Side-chain swaps in an antibody against a CPCC family protein

The target was a cysteine-rich protein of the CPCC family from Enterobacterales, or possibly one domain of it.

Target sequence: MVIFFYIILKVILWVSNPKMVHQERCLNQLTRWTTGMINNLYPCPCCGKLVFESLGEHDICRNCNWEDDPFQYKNPDRKGGANRMSLNEAREAYQQDKAVI

The binder was an antibody Fv, with its heavy chain (HC) and light chain (LC) each numbered sequentially.

Starting design: VH: QVQLQQSGAELMKPGASVKISCKSTGYTFTLYAIEWIKQRPGHGLEWIGEIDPGNGETNYNEKFKGKATFTADTSSNTAYMQLSSLTFEDSAVYYCARRLSRNQGNLPAYWGQGTSVTVSS VL: DIVMTQSPSSLSASLGGRVTITCKASQDLDLGLGWYQHRPGKGPRLLIHYAEFLVPGIPSRFSGGGSGRDYSFNISNLEPEDIATYYCLQYYGPGTFGGGTKLEIK

Predicted structure:
């Protein structure tokens, strides 16, 4: 059941964002997302850590400092929301061990 | 839960000064600017300005420079607005509000209950 | 200064009905617009930010839209607690409220 759900989420992410299909981290994010949904926690859009009780409430991720702004989530290349970086810039910064601001 | 509790109503004479307090609970006080808003009867809402409690930086609407002064006390999680040289035009309800986000614009999201200031002879 | 022209200044509508309020800005806001409800005796309440994003906990009968200089706000299925004054706020620059719309329900 968990494995089947994991496979379905992997296919959805593949179709929705083909650029992520080639990264092992996409698979790890899918696993964290399914576990978080079972435990009523959701992954941070930037770092993937299961930190949020709900999405889009401007909570601040204690792991990577991303503020969960639903506008920047829906518009991942937009700067000038609750975070100075866009979501995609913040994801890159996090992967390179740089500050998310 | 985020709460902002304001000081009580003030009855003042022209020329006096008044200081309104705004005590914050339920969040980290130094991460969010506190906005101040004026509501005069028949005139809607007016942005007065804001203070960043983390570094003490202030931004004032040009209309209120010299009228309003903001301070914050991080030991008590309380922001203050002082209004000086009161006139009848300063009679209004004054609100404090926490900004929705840490970094973006003056979007008040969590409001205090309001403080009525009445200036009369 | 960004001037916000809100219309109408007052509305009267029936329970269960629908109303529309508009705000026009003197310049492009790039979706930097919020909508507030202000009931007498209570502090204002943020309903919508970024022109269209409903704040969590706000009923879905409230909605917003628009872009550029022209923004709209709708309330469907009007309820008695919707009696209030509604304001837009631009926050693209230093904040400026619209003049408000007083809603009465028959």
């Amino acid at each position: 059941m968990v494995i089947f759900f994991y496979i379905i989420l992997k296919v959805i992410l593949w179709v929705s964002n083909p650029k992520m299909v080639h990264q092992e981290r996409c698979l790890n994010q899918l696993t964290r997302w399914t576990t978080g949904m079972i435990n009523n926690l959701y992954p941070c859009p930037c770092c993937g850590k299961l930190v949020f009780e709900s999405l889009g409430e401007h909570d601040i991720c204690r792991n990577c400092n991303w503020e969960d702004d639903p506008f920047q989530y829906k518009n991942p290349d937009r700067k000038g929301g609750a975070n100075r970086m866009s979501l995609n810039e913040a994801r890159e910064a996090y992967q390179q061990d740089k500050a998310v601001i | 839960q985020v709460q902002l509790q304001q000081s009580g109503a003030e009855l003042m004479k022209p020329g006096a000064s008044v200081k309104i307090s705004c005590k914050s609970t339920g969040y980290t006080f130094t991460l969010y600017a506190i906005e101040w808003i004026k509501q005069r009867p028949g005139h809607g809402l007016e942005w007065i300005g804001e203070i960043d409690p983390g570094n003490g930086e202030t931004n004032y609407n040009e209309k209120f420079k010299g009228k309003a002064t903001f301070t914050a006390d991080t030991s008590s999680n309380t922001a203050y607005m002082q209004l000086s040289s009161l006139t009848f035009e300063d009679s209004a309800v004054y609100y404090c509000a926490r900004r929705l986000s840490r970094n973006q614009g003056n979007l008040p999201a969590y409001w205090g209950q309001g403080t009525s200031v009445t200036v009369s002879s | 200064d960004i001037v916000m022209t809100q219309s109408p200044s007052s509305l009267s509508a029936s329970l269960g009905g629908r109303v529309t309020i508009t705000c026009k800005a003197s310049q492009d806001l790039d979706l930097g617009l919020g909508w507030y409800q202000h009931r007498p005796g209570k502090g204002p309440r943020l309903l919508i930010h970024y022109a269209e994003f409903l704040v969590p906990g706000i009923p879905s009968r409230f909605s917003g839209g628009g872009s550029g200089r022209d923004y709209s706000f709708n309330i469907s299925n009007l309820e008695p607690e919707d009696i209030a004054t509604y304001y837009c706020l631009q926050y693209y620059g230093p904040g400026t409220f619209g003049g408000g719309t007083k809603l009465e329900i028959k």

The target's site combined strand residues such as H58, I60, N65 and E67, a helical patch at P70, F71 and K74, and a loop stretch from R78 to R84. At the start, the third HC loop reached the strands and the loop stretch, while the LC covered the helix. Below, binder residues carry HC or LC, and unlabelled residues are the target's. Every structure and binding outcome here was computed rather than measured.

With HC S101G/LC Y91F in place, the target was predicted to be engaged better than by the starting design. The serine had packed against A82, whereas glycine only grazed H58, E67 and A82. Nearby, HC N103 gained packing on A82 and a hydrogen bond to the G81 backbone, so glycine may have let the loop settle closer. LC position 91 made no steady contact either way, and neither swap was tested alone. Both were carried forward.

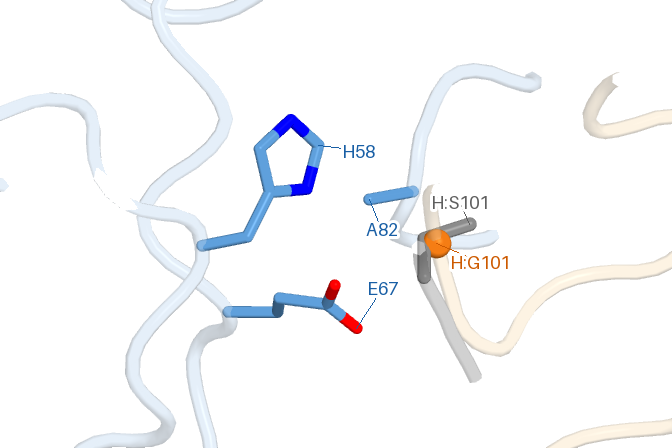
HC S101G beside H58, E67 and A82, with the old side chain gray, the new one orange and target residues blue. Only one of the repeated predictions is pictured each time, with dashes for its possible hydrogen bonds; the text goes by what most predictions agree on, which may be fewer bonds.

In the event of HC R102G/LC D30L, affinity was expected to fall sharply relative to the best design so far. HC R102 had lain against I60, hydrogen-bonded to N65 and formed a salt bridge with E67, while LC D30 had paired with R78. Neither replacement can make a salt bridge, which plausibly explains why the model found no convincing pose.

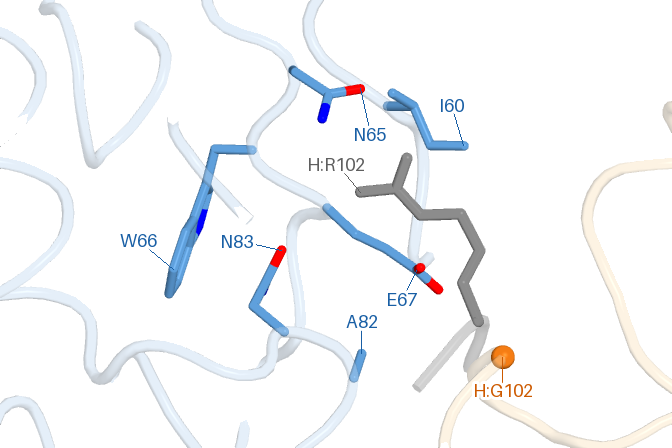
HC R102G laid onto the earlier pose, with I60, N65, W66, E67, A82 and N83.

Per the model, LC L31G/G95A probably boosted affinity. The leucine had by then only brushed R78, and neither new residue held a steady contact. Elsewhere, HC Q104 regained packing on G81 and LC E52 regained its salt bridge with K74, though HC N106 lost a hydrogen bond to G81. The benefit may have been indirect, and could not be assigned to either swap. This became the best design so far.

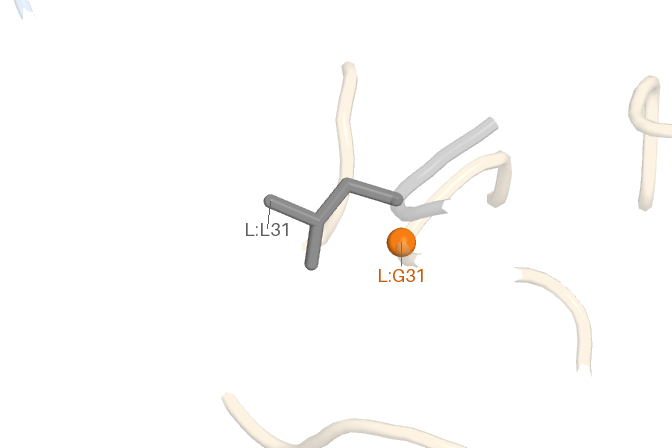
LC L31G, with the old binder laid onto the new pose and no target residue close enough to draw.

HC N106D was flagged for a large predicted loss of affinity. The asparagine had no steady contact at this stage, the aspartate scarcely reached A82, and HC Q104 came off G81. Added negative charge may have been unwelcome, but these small shifts did not explain the size of the drop.

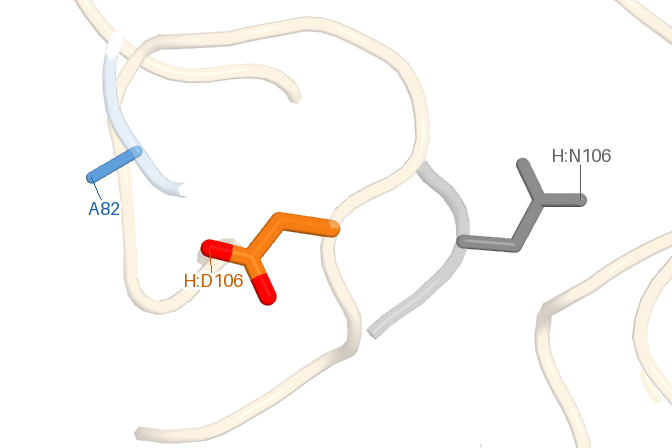
HC N106D near A82, with the old binder laid onto the new pose.

If HC L31I were made, the model suggested, binding would be compromised. Leucine had made no lasting contact, while isoleucine just touched I60, and HC Q104 again lost its packing on G81. Isoleucine branches closer to the backbone and may have nudged the neighbouring loop.

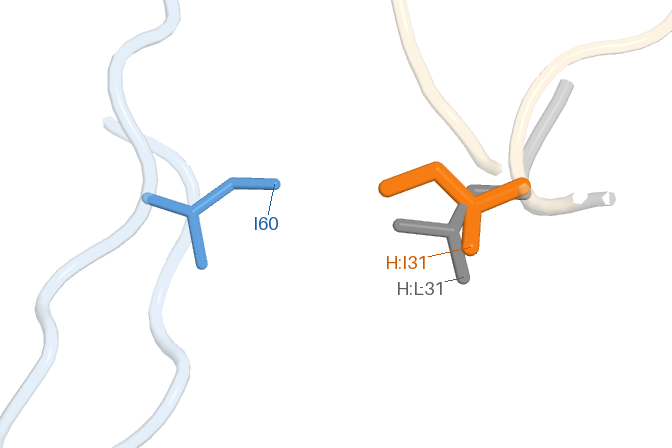
HC L31I beside I60.

HC Q104E gave a worse predicted binder. The glutamine had hydrogen-bonded to D69 and packed against G81 and A82, and glutamate kept none of this. It has nearly the same shape, but trades a hydrogen-bond donor for a negative charge, probably a poor match for an aspartate.

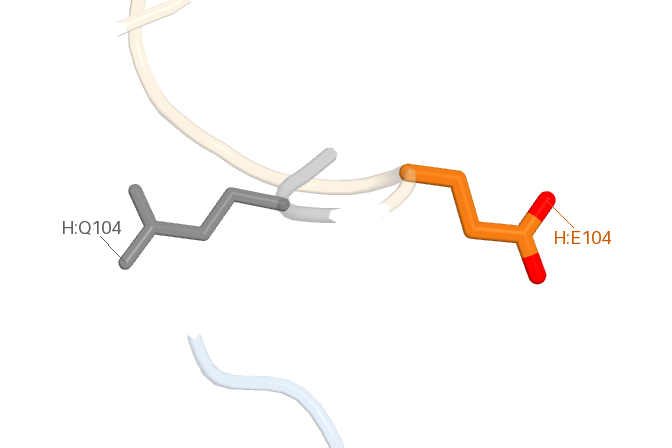
HC Q104E, with the old binder laid onto the new pose and no target residue near enough to show.

With HC Q104E/N106D together, the target was modelled as less well engaged than by the best design so far. The glutamine's contacts vanished again, and HC D106 sat close to the like-charged D69. LC Y50 moved its hydrogen bond from the backbone of G80 to that of G81. Repulsion was a plausible cause, although the pair fared less badly than HC N106D alone, so the penalties did not simply add.

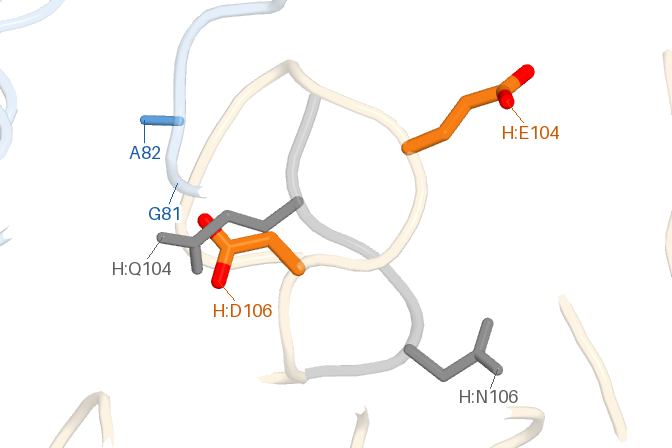
HC Q104E/N106D near G81 and A82, with the old binder laid onto the new pose.

In the event of HC Y32N/LC P56I, predicted affinity dropped steeply. The tyrosine had lightly touched I60 and E67, and the proline had rested on E57. The variant had no reliable pose. An aromatic ring and a rigid proline can both shape a binding surface, so either loss could have mattered.

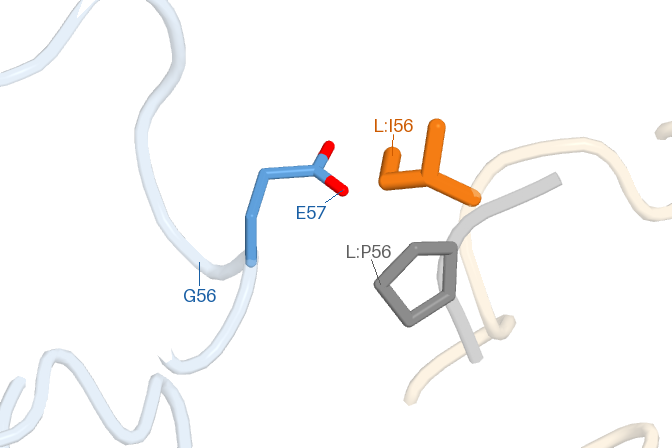
LC P56I laid onto the earlier pose, beside G56 and E57.

Per the model, HC N103G/LC A95P lowered affinity greatly. The asparagine had packed against A82, N83 and R84, whereas glycine offered only backbone hydrogen bonds to G81 and A82. HC R102 also lost its packing on I60 and E67. New links, including a salt bridge from HC D52 to R84, apparently did not compensate. LC position 95 stayed out of steady contact, though proline could have altered its loop.

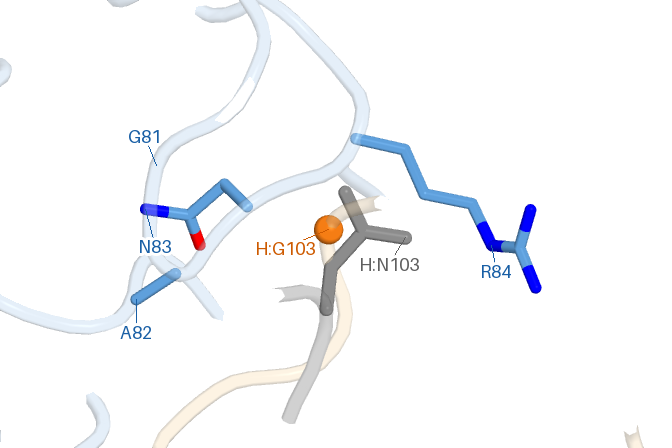
HC N103G with G81, A82, N83 and R84.

LC V55A was flagged for a predicted gain in affinity. Neither valine nor alanine had a steady hold on the target, so the contacts offered no explanation. The position lies between LC F53 and LC P56, and a smaller side chain may have helped that loop sit well. The swap was kept in the best design so far.

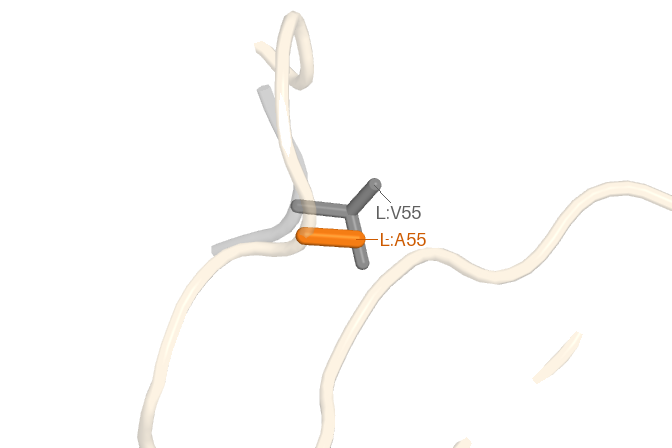
LC V55A, with no target residue close enough to draw.

If HC N103Q/LC D30G were made, binding was expected to be badly compromised. HC N103 had hydrogen-bonded to G81 and A82 and packed on A82 and N83, while LC D30 had held R78. No trustworthy pose emerged. Glutamine may have been too long for that snug fit, but the loss of the salt bridge could equally have been responsible.

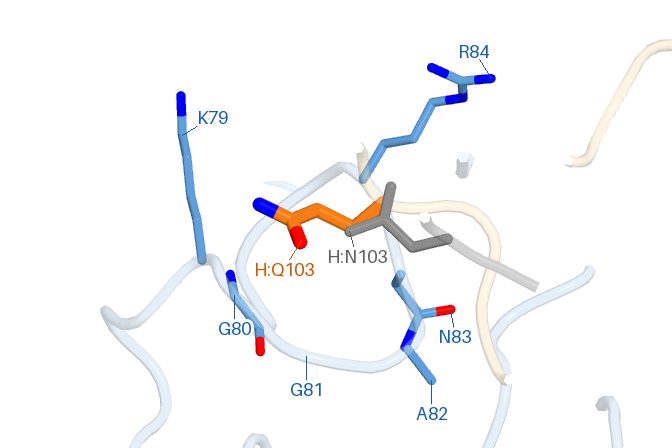
HC N103Q beside the target stretch from K79 to R84.

LC F53L made a much worse predicted binder. Phenylalanine had spanned P70, F71 and K74, while leucine reached only F71. LC H49 also came off P70, and LC Y50 lost its packing on G80. The broad, flat ring seemed to cover this helical patch in a way that a smaller hydrophobic group could not.

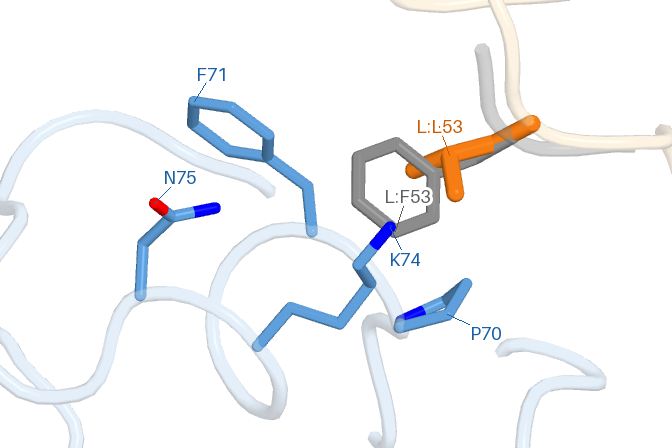
LC F53L against P70, F71, K74 and N75.

With HC G101S/N103S in place, modelled engagement was far worse than for the best design so far. The restored HC S101 packed on A82 again, while HC S103 kept just a hydrogen bond to the A82 backbone. HC R102 lost some of its hold on E67 and its hydrogen bond to N83. Serine was perhaps too short to stand in for asparagine, though the reversal at HC position 101 may also have contributed.

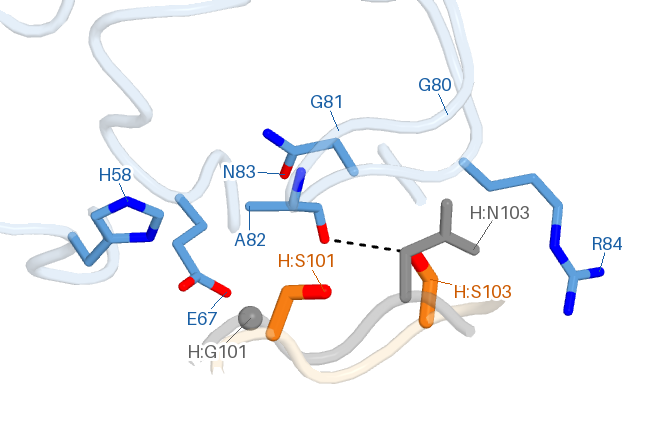
HC G101S/N103S with H58, E67 and the target stretch from G80 to R84.

In the event of LC E52P/F53L, affinity was expected to decrease heavily. The pair removed both the salt bridge to K74 and the ring lying across the helix, and the model could not place the binder with confidence. Since LC F53L had already fared poorly alone, the proline's share was unclear.

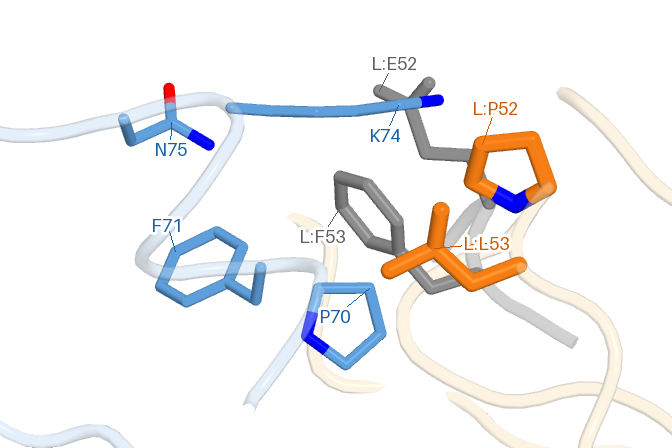
LC E52P/F53L beside P70, F71, K74 and N75.

Per the model, HC G101Q/LC F53Y probably lowered affinity by a wide margin. Tyrosine kept the packing on P70, F71 and K74, and glutamine pressed on A82. Meanwhile, hydrogen bonds were lost between HC R102 and N83, HC N103 and A82, and LC D30 and R78. Crowding at HC position 101 would fit the serine results, but a cost from the tyrosine's hydroxyl could not be excluded.

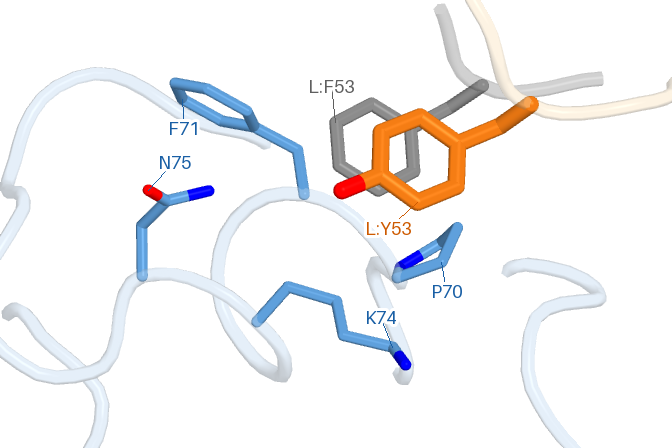
LC F53Y against P70, F71, K74 and N75.

LC H49V/P56Y was flagged for a severe predicted affinity loss. The histidine, a framework residue, had packed on P70, and the proline on E57. The variant yielded no dependable pose. Valine may have fallen short of the helix, or tyrosine may have been a poor substitute for the compact, rigid proline.

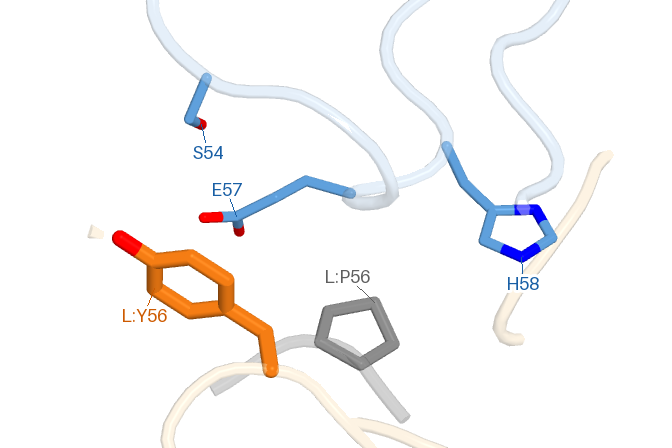
LC P56Y near S54, E57 and H58.

The best design overall carried HC S101G and LC L31G/V55A/Y91F/G95A. It was predicted to bind far better than the start, with moderate confidence in its interface.

Final design: VH: QVQLQQSGAELMKPGASVKISCKSTGYTFTLYAIEWIKQRPGHGLEWIGEIDPGNGETNYNEKFKGKATFTADTSSNTAYMQLSSLTFEDSAVYYCARRLGRNQGNLPAYWGQGTSVTVSS VL: DIVMTQSPSSLSASLGGRVTITCKASQDLDGGLGWYQHRPGKGPRLLIHYAEFLAPGIPSRFSGGGSGRDYSFNISNLEPEDIATYYCLQFYGPATFGGGTKLEIK

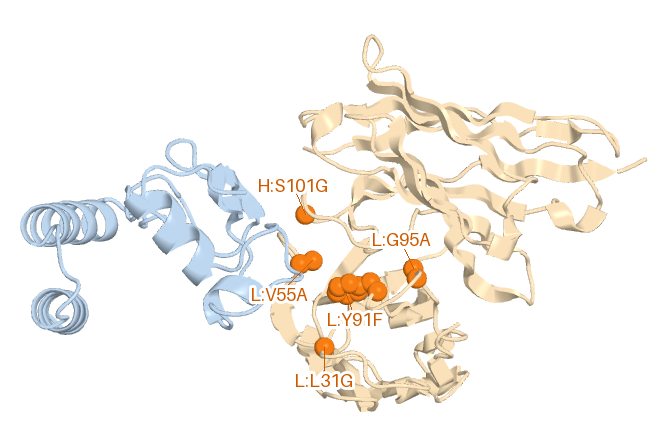
The whole final complex, with the target pale blue, the binder pale orange and the side chains that differ from the start as orange spheres.

For this target, the predictions favored an arginine at HC 102 to reach I60, N65 and E67, and an asparagine at HC 103 to fit against G81 to N83. They favored acids at LC 30 and LC 52, opposite R78 and K74, and phenylalanine at LC 53 across the helix. HC L100 on H58, LC H49 on P70, LC Y50 on F71 and G80, and LC P56 on E57 completed the interface. Of these contacts, only the phenylalanine was probed by a lone swap, so the case for the others was less direct.

The predicted gains came with mostly smaller side chains beside the main contacts, such as alanine at LC 55 and, alongside other swaps, glycine at HC 101 and LC 31. The predictions argued against acids at HC 104 and HC 106 near D69, isoleucine at HC 31, leucine in place of the ring at LC 53, and designs that gave up the salt bridges.